Side-chain replacements in a minibinder against a putative restriction endonuclease domain

The starting design is a 70-residue minibinder that lays two helices, joined by a loop, against a bacterial putative restriction endonuclease domain-containing protein.

Target sequence: MGLAEFERKKEEKINGVIYDMSPAPSYQHGIINSNIHTAIKQGLKGSICIVSIENLDFRYHPEVSDDYVCPDVMVLCDRKHLKGGTYSGVPGFVLETLSPSSAKRDRTEKKDIYEAAGVEEYWIVSPQGAVEIYYLKNGKYVLEHSYILQSDREEEDYNADTLIRLKGFPHITMTLSEIFEGTE

Starting binder sequence: SPAERFAELDAQRRAEDPRIAREPAGLDLKSPEGRRKFRQAIGRLAELYHAVRDANDAAHADEAERRRRQ

Folding the sequences together gives this model.
Amino acid sequence: MGLAEFERKKEEKINGVIYDMSPAPSYQHGIINSNIHTAIKQGLKGSICIVSIENLDFRYHPEVSDDYVCPDVMVLCDRKHLKGGTYSGVPGFVLETLSPSSAKRDRTEKKDIYEAAGVEEYWIVSPQGAVEIYYLKNGKYVLEHSYILQSDREEEDYNADTLIRLKGFPHITMTLSEIFEGTE
Amino acid sequence: SPAERFAELDAQRRAEDPRIAREPAGLDLKSPEGRRKFRQAIGRLAELYHAVRDANDAAHADEAERRRRQ
Repeated sequence: MGLAEFERKKEEKINGVIYDMSPAPSYQHGIINSNIHTAIKQGLKGSICIVSIENLDFRYHPEVSDDYVCPDVMVLCDRKHLKGGTYSGVPGFVLETLSPSSAKRDRTEKKDIYEAAGVEEYWIVSPQGAVEIYYLKNGKYVLEHSYILQSDREEEDYNADTLIRLKGFPHITMTLSEIFEGTE
Repeated sequence: SPAERFAELDAQRRAEDPRIAREPAGLDLKSPEGRRKFRQAIGRLAELYHAVRDANDAAHADEAERRRRQ
């Protein structure tokens, strides 16, 4: 069984149009997803909420269409809407780590989808070291925080130890260095 | 009108989001110059998001006022 068979081709359907992840993302993409997923999963111990990674479809209009997206990471708490490989509730948190094939959609159509669905917190992470954090306020996203990792202690803008906290789960924290660990 | 201002600002924000993906594609975020250019672009986008949210709030307040007068 080859590597391509382990990396199921991620597909999304938006307004009836199928999109795929061709070309595949870099290895940094999966590492970042794993780092963030791990930090969130540890903070959700004992909770009814769970966190998914890379293989659960979000059906954002389940009553009117079979459209879906596949968030890199999402937190879901409404277990009765979790069926097979799909979730039809509203995630409390979504992460998309950018790739060349998906970056525009992550910033446009998918951001609009998450905003309209009521996702309270949306992260866009660039494998080059940037983090954008959007909060939903009165039905509209604002870009509440943005960071660029600087891990060189001699630089004035050193920030690797900056602590980032999930708004809806304030006990869940991670540092910028933890998000990007293993990607250099 | 408040609704028209919202639509204009939201259109500006929608144009800027994909430009950041395109412009930073040539930037080296490990270099001081690339980081500076990215910070400038993301700062402008953040200002647009706040302006869009404020305009949205103003449009909703204006609509509520009109309903009270009817």

The binder's first helix meets a charged helix of the target. Binder Arg13 and Arg14 form salt bridges with target Asp112, Asp17 pairs with target Lys111, and Pro18 rests on target Thr108. In the loop, Leu29 touches target Gln128. The second helix covers the target's strands, with Phe38 against target Ala130 and Ile148, and Tyr49 against target Tyr134, Tyr141, Val142 and Leu143. Binder Arg35 and Arg39 both pair with target Asp157.

All structures and effects described here are computed predictions, and none has been confirmed by experiment. Replacements are always in the binder, and each variant is compared with the parent sequence, meaning the best design up to that point.

1. Per the model, binding after Lys30→Asp and Tyr49→Trp moves sharply downward relative to the parent sequence. In the parent, Lys30 has no lasting target contact, while Tyr49 lies on the strands and hydrogen-bonds to target Lys111. The variant cannot be placed reliably, so its contacts are unknown. Tryptophan is bulkier and lacks the tyrosine hydroxyl, but the charge reversal in the loop could equally be responsible.

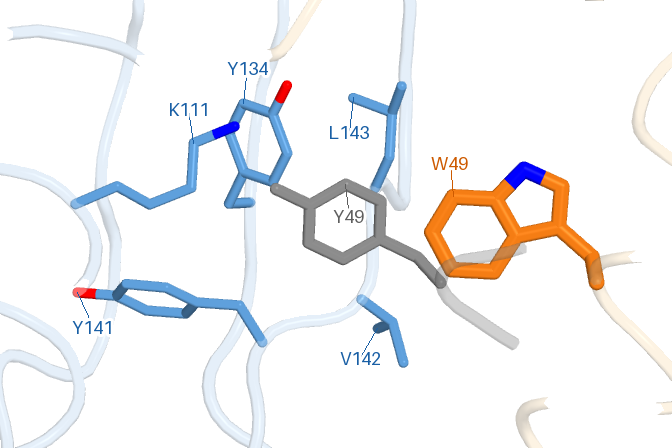
Tyr49→Trp, overlaid on the parent's pose, with the old side chain gray, the new one orange, and target Lys111, Tyr134, Tyr141, Val142 and Leu143 blue. The close-ups each come from a single predicted structure, whose polar contacts are dashed; the text counts only contacts that most of the models share.

2. The Asp17→Glu variant shows poorer predicted binding. Glutamate keeps the salt bridge to target Lys111 but no longer lies against target Arg107. Nearby, binder Pro18 and Ile20 lose their contacts with the target helix, although Ala21 gains one. Since the charge is unchanged, the extra methylene group may be disturbing how the two helices meet.

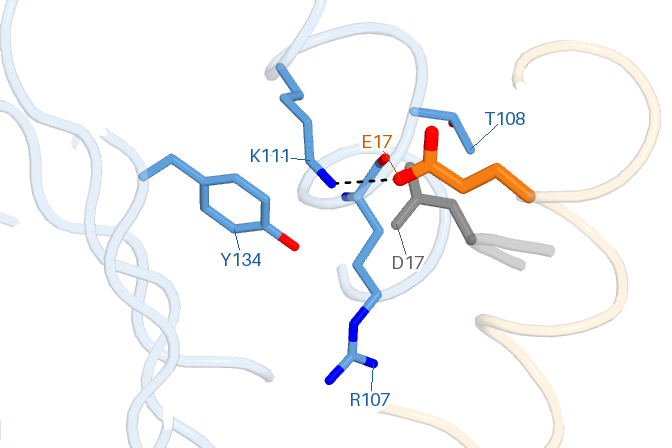
Asp17→Glu beside target Arg107, Thr108, Lys111 and Tyr134.

3. The Lys30→Met variant's modelled grip on the target is far looser than before. This loop lysine has no steady partner on the target, yet with methionine no dependable binding arrangement emerges. The contacts do not explain the result. Both variants that remove Lys30 fare badly, which suggests that its charge or its influence on the loop matters, and makes it harder to blame tryptophan for variant 1.

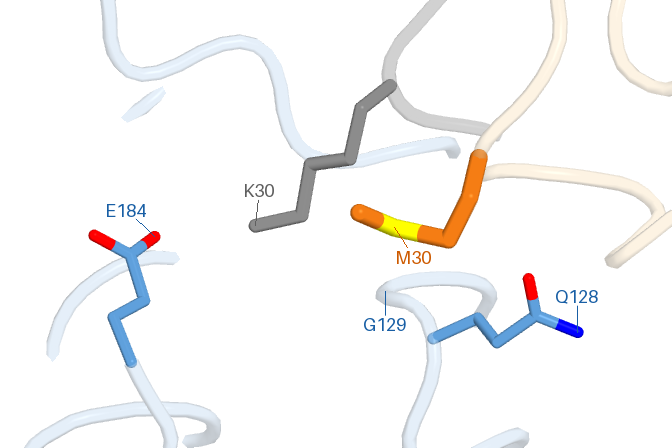
Lys30→Met, overlaid on the parent's pose, with target Gln128, Gly129 and Glu184.

4. With Leu29→Gly and Leu45→Tyr, computed binding falls well below that of the parent sequence. Glycine gives up most of the loop's contact with target Gln128. On the second helix, Tyr45 hydrogen-bonds to target Lys111 and Tyr134, where leucine only grazes the surface, while binder Arg35 loses its salt bridge to target Asp157. A floppier loop or crowding by the new ring could outweigh the added hydrogen bonds, but the two effects cannot be separated.

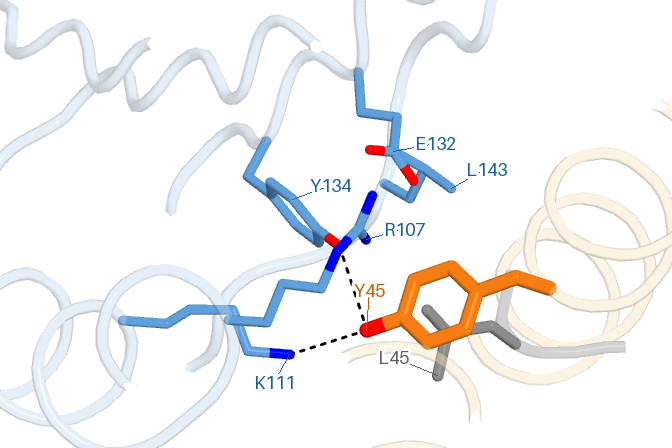
Leu45→Tyr among target Arg107, Lys111, Glu132, Tyr134 and Leu143.

5. The Pro18→Glu variant shows much better predicted binding and becomes the parent sequence. Proline rests on target Thr108, whereas glutamate only brushes that residue and target Lys104. Binder Ala21 now settles against Lys104 as well. Such light contacts seem too little for so large a gain. Proline lacks the backbone NH used in helical hydrogen bonding, so its removal plausibly steadies the first helix, and a negative charge should suit the neighbouring lysine.

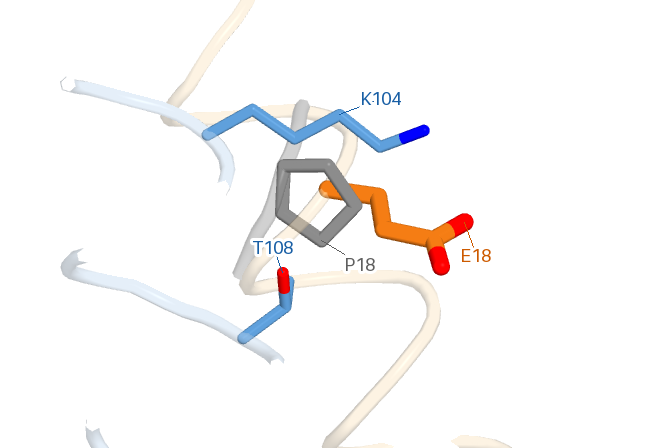
Pro18→Glu next to target Lys104 and Thr108.

6. The Arg53→Ser variant's predicted grip is no tighter or looser than before. Arginine extends from the second helix across target Lys140 and Val142, while the short serine scarcely reaches target Lys137 and Val142. Elsewhere, binder Asp10 gains a salt bridge to target Lys140. The long side chain appears dispensable, or its loss is offset, and the parent keeps Arg53.

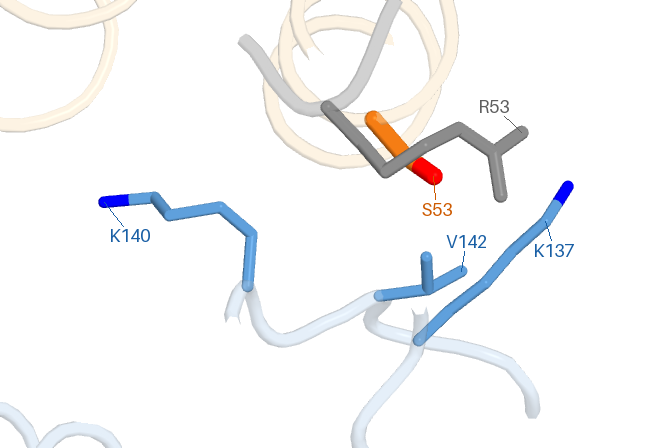
Arg53→Ser with target Lys137, Lys140 and Val142.

7. Per the model, binding after Pro24→Val and His60→Leu moves upward, and both replacements are carried into the parent sequence. Neither original residue contacts the target consistently. Val24 now skims target Arg107, and Leu60, late in the second helix, lies against target Asn138. Binder Asp10 gains a salt bridge to target Lys140 as Arg14 loses its bridge to target Asp112. The benefit may come from removing another helical proline, from extending the interface, or from both.

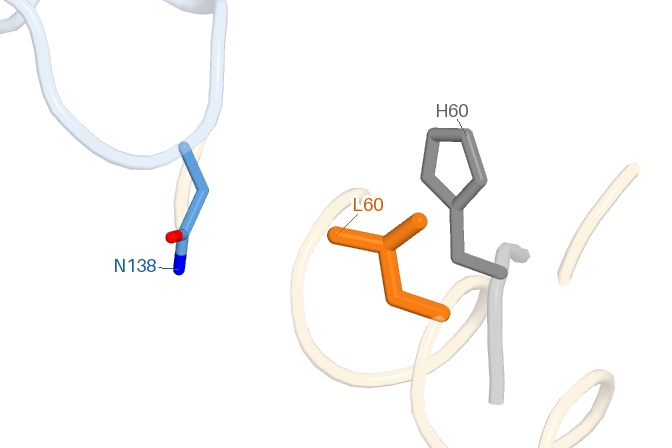
His60→Leu beside target Asn138.

8. The variant with Phe38→Tyr and Ile42→Leu shows essentially unchanged predicted binding. Tyr38 keeps the ring's contacts with target Ala130, Glu132 and Ile148 and adds a hydrogen bond to Glu132. Leu42 also leans on that glutamate, which isoleucine hardly reaches in the parent. Binder Leu60, meanwhile, loses contact with target Asn138. The added contacts bring no evident net benefit, and neither replacement is kept.

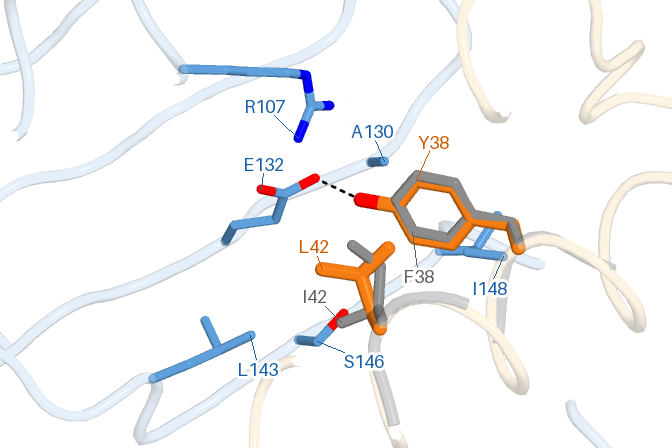
Phe38→Tyr and Ile42→Leu facing target Ala130, Glu132, Leu143, Ser146 and Ile148.

9. With Ala21→Glu and Phe38→Lys, the expected grip on the target is far looser than before. In the parent, the small Ala21 fits against target Lys104 and Arg107, and Phe38 covers target Ala130, Glu132 and Ile148. The variant has no trustworthy placement. Both new charges look complementary to nearby target residues, but glutamate may be too large for the alanine's space, or lysine may be a poor substitute for a ring on a partly nonpolar patch.

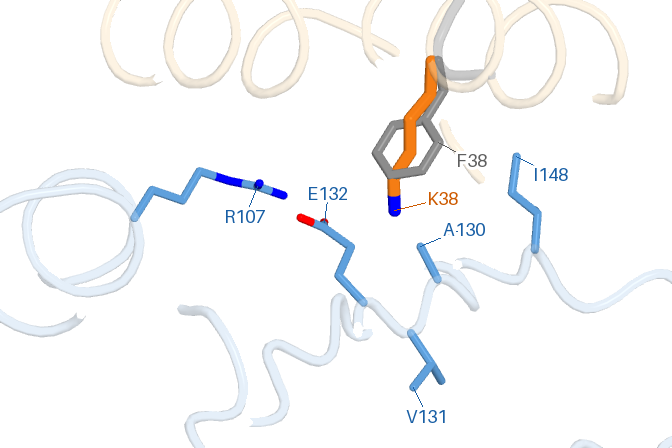
Phe38→Lys, overlaid on the parent's pose, with target Arg107, Ala130, Val131, Glu132 and Ile148.

10. Modelled binding after Phe6→Tyr moves neither up nor down relative to the parent sequence. Either ring, near the start of the first helix, lies against target Lys140, and tyrosine adds a hydrogen bond to it. Binder Arg53 and Leu60 lose contacts with target Lys137 and Asn138, respectively. A hydrogen bond to a flexible lysine may gain little over the water it displaces, and Phe6 stays.

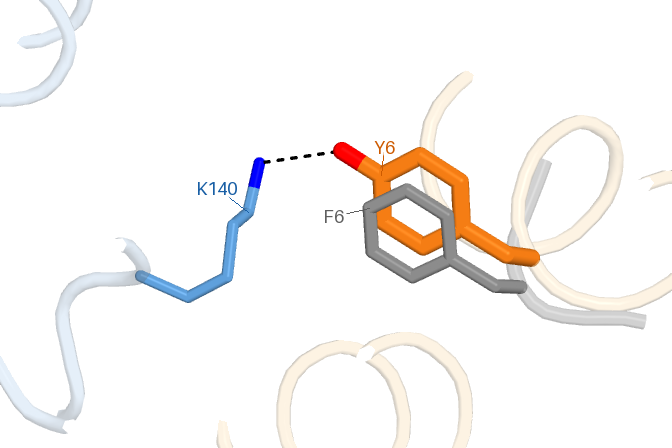
Phe6→Tyr next to target Lys140.

11. The Phe38→Tyr variant, now without a second replacement, shows about the same computed binding as the parent sequence. The ring again covers target Ala130, Glu132 and Ile148, with a new hydrogen bond to Glu132, and no contacts change elsewhere. Together with variant 8, this suggests that the ring does the useful work and the hydroxyl is merely tolerated. The parent retains phenylalanine.

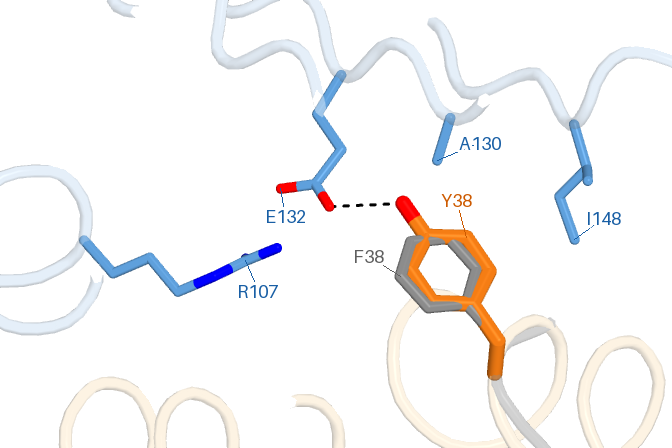
Phe38→Tyr with target Arg107, Ala130, Glu132 and Ile148.

12. The variant carrying Phe38→His and Tyr49→Gln has a predicted grip about as tight as before and is not carried forward. Of the phenylalanine's partners, His38 keeps only target Ile148. Gln49 gives up the hydrogen bond to target Lys111 and the contact with Tyr141, but stays on target Tyr134 and Val142 and hydrogen-bonds to the backbone of Leu143. That bond may compensate for the smaller side chains, along with new contacts from binder Ile42, Leu45 and Val52.

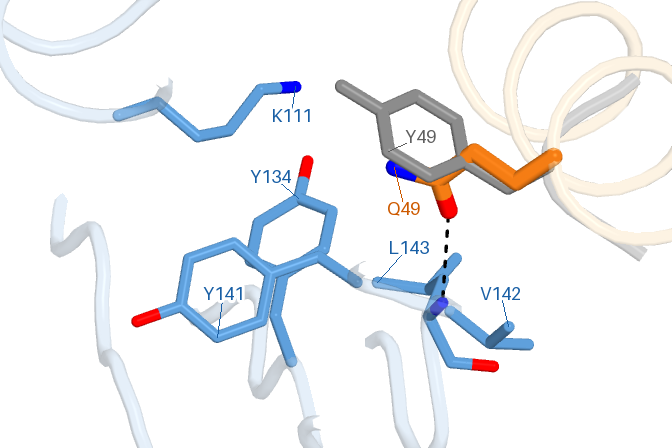
Tyr49→Gln among target Lys111, Tyr134, Tyr141, Val142 and Leu143.

13. Per the model, binding after Phe38→Val moves downward from the parent sequence. Valine still touches target Ile148 but loses target Ala130 and Glu132, and the salt bridge from binder Asp10 to target Lys140 disappears. Histidine loses the same local contacts in variant 12 without a penalty, though alongside another replacement. A flat ring may therefore suit this site better than a short branched side chain, which is also less comfortable in a helix.

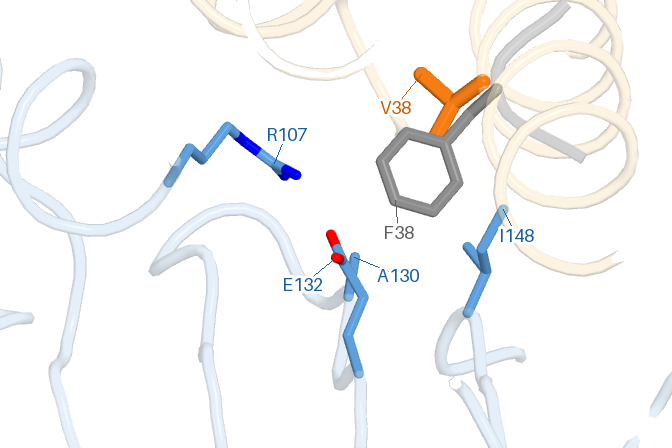
Phe38→Val facing target Arg107, Ala130, Glu132 and Ile148.

14. The Arg13→Tyr variant shows much poorer predicted binding. In the parent, Arg13 forms a salt bridge from the first helix to target Asp112, despite lying near the like-charged target Lys140. With tyrosine, the binder's position becomes too uncertain to assign contacts. Loss of the charge pair is a likely cause, especially as binder Arg14 no longer shares that aspartate and binder Asp17 brings a negative charge close to it.

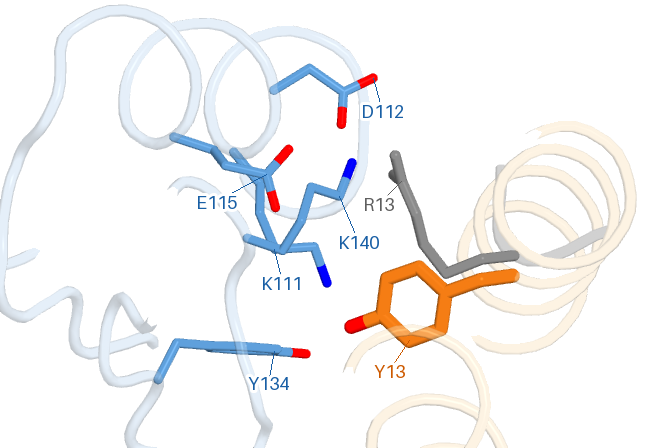
Arg13→Tyr, overlaid on the parent's pose, with target Lys111, Asp112, Glu115, Tyr134 and Lys140.

15. The Leu60→Gln variant's modelled grip is no tighter or looser than before. Leucine simply rests against target Asn138, whereas glutamine hydrogen-bonds to both its side chain and its backbone. This end of the interface appears to accept either nonpolar contact or amide pairing, and Leu60 remains in the parent.

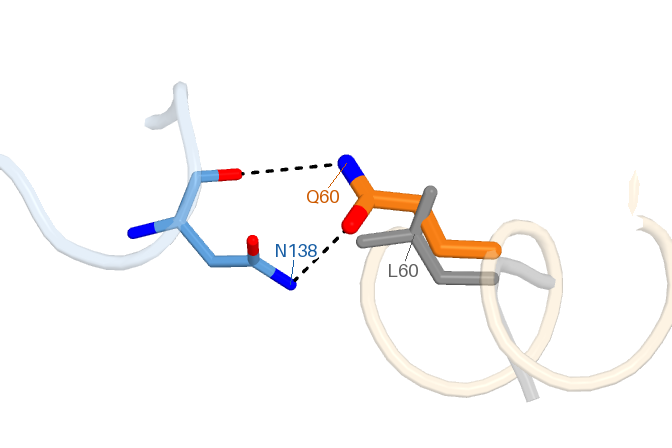
Leu60→Gln beside target Asn138.

16. After Leu29→Arg and Arg35→His, computed binding drops steeply relative to the parent sequence. In the parent, Leu29 holds target Gln128 through close contact and a backbone hydrogen bond, and Arg35 lies on target Ile148. The variant sits differently: Arg29 reaches the backbone of target Thr183 and touches target Glu184, while His35 has no consistent partner. The original residues may help position the loop and second helix, but neither replacement is tested alone.

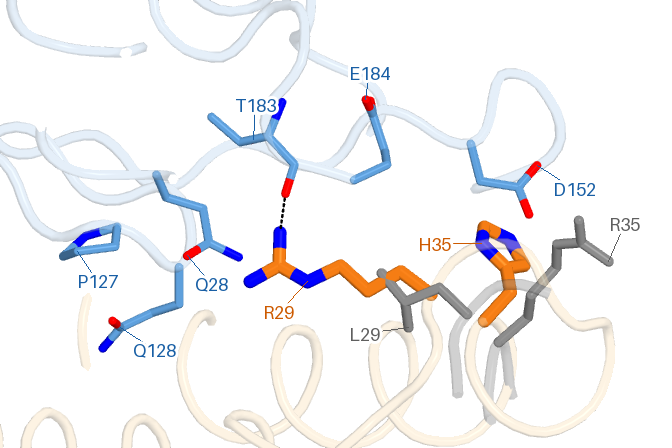
Leu29→Arg and Arg35→His, with the parent overlaid on the variant's pose, near target Gln128, Asp152, Thr183 and Glu184.

17. The Asp28→Glu variant shows practically unchanged predicted binding and is not kept. Both acids make only glancing contact with target Gln128. Elsewhere, binder Tyr49 gains packing against target Lys111 and Leu60 leaves target Asn138. The lengthening that is costly at position 17 seems harmless here, probably because this loop side chain lies at the margin of the interface.

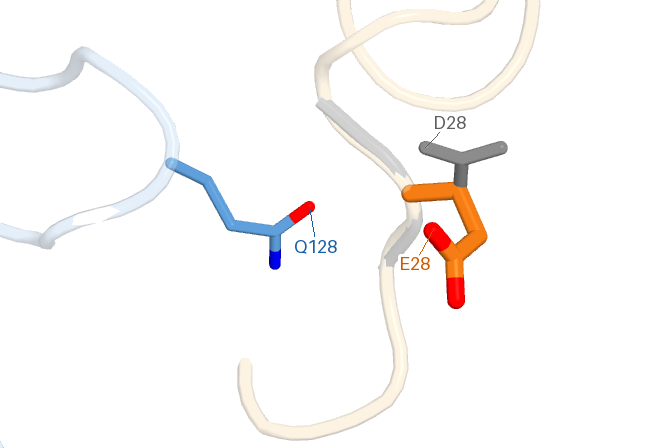
Asp28→Glu near target Gln128.

18. With Lys37→Glu and Arg53→Tyr, the expected grip stays about the same, and the parent sequence stands. Position 37 has no steady target contact with either charge. Tyr53 keeps the arginine's contacts with target Lys137 and Val142 and adds target Asn138, while binder Asp57 and Leu60 lose their hold on that asparagine. As with serine in variant 6, position 53 appears permissive.

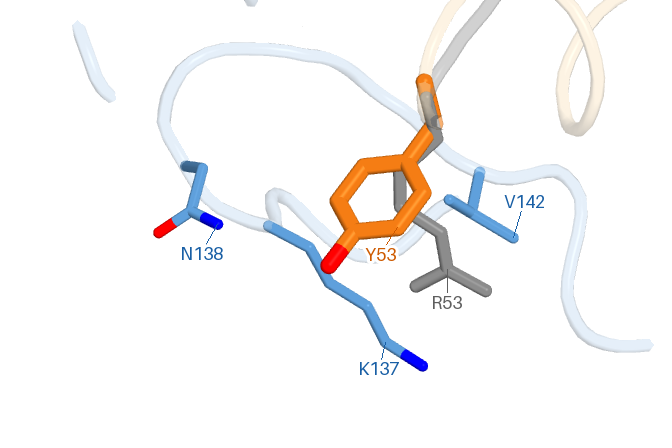
Arg53→Tyr with target Lys137, Asn138 and Val142.

The best design overall is variant 7, which carries Pro18→Glu, Pro24→Val and His60→Leu. Its predicted binding is far better than that of the starting design, and its interface is modelled with confidence.

Final binder sequence: SPAERFAELDAQRRAEDERIAREVAGLDLKSPEGRRKFRQAIGRLAELYHAVRDANDAALADEAERRRRQ

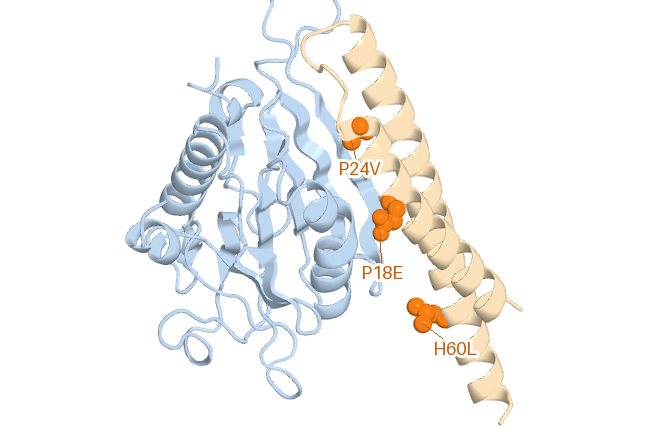
The final complex, with the target pale blue, the binder pale orange, and the side chains from Pro18→Glu, Pro24→Val and His60→Leu as orange spheres.

Against the target's helix, the predictions favor matched charges on a binder helix without prolines at positions 18 and 24, although only the change at 18 is tested alone. Binder Arg13 pairs with target Asp112, Asp17 with target Lys111 and, in the final complex, Glu18 with target Lys104. Position 13 appears to need its positive charge, and position 17 prefers the shorter acid.

Over the target's strands, the predictions favor an aromatic ring at binder position 38, against target Ile148. At position 49 they accept side chains that both cover target Tyr134 and Val142 and form a hydrogen bond: tyrosine, or glutamine when paired with His38. Binder positions 6, 28, 37, 42, 53 and 60 tolerate the alternatives tried, and extra hydrogen bonds at 6, 38 or 60 bring no predicted gain.

In and near the loop, the predictions favor keeping binder Lys30, despite its lack of a steady contact, and more tentatively Leu29 and Arg35. They argue against Tyr13, Glu17, Met30 and Val38 individually. They also disfavor the pairs Asp30 with Trp49, Gly29 with Tyr45, Glu21 with Lys38, and Arg29 with His35, where each member's share of the loss is unresolved.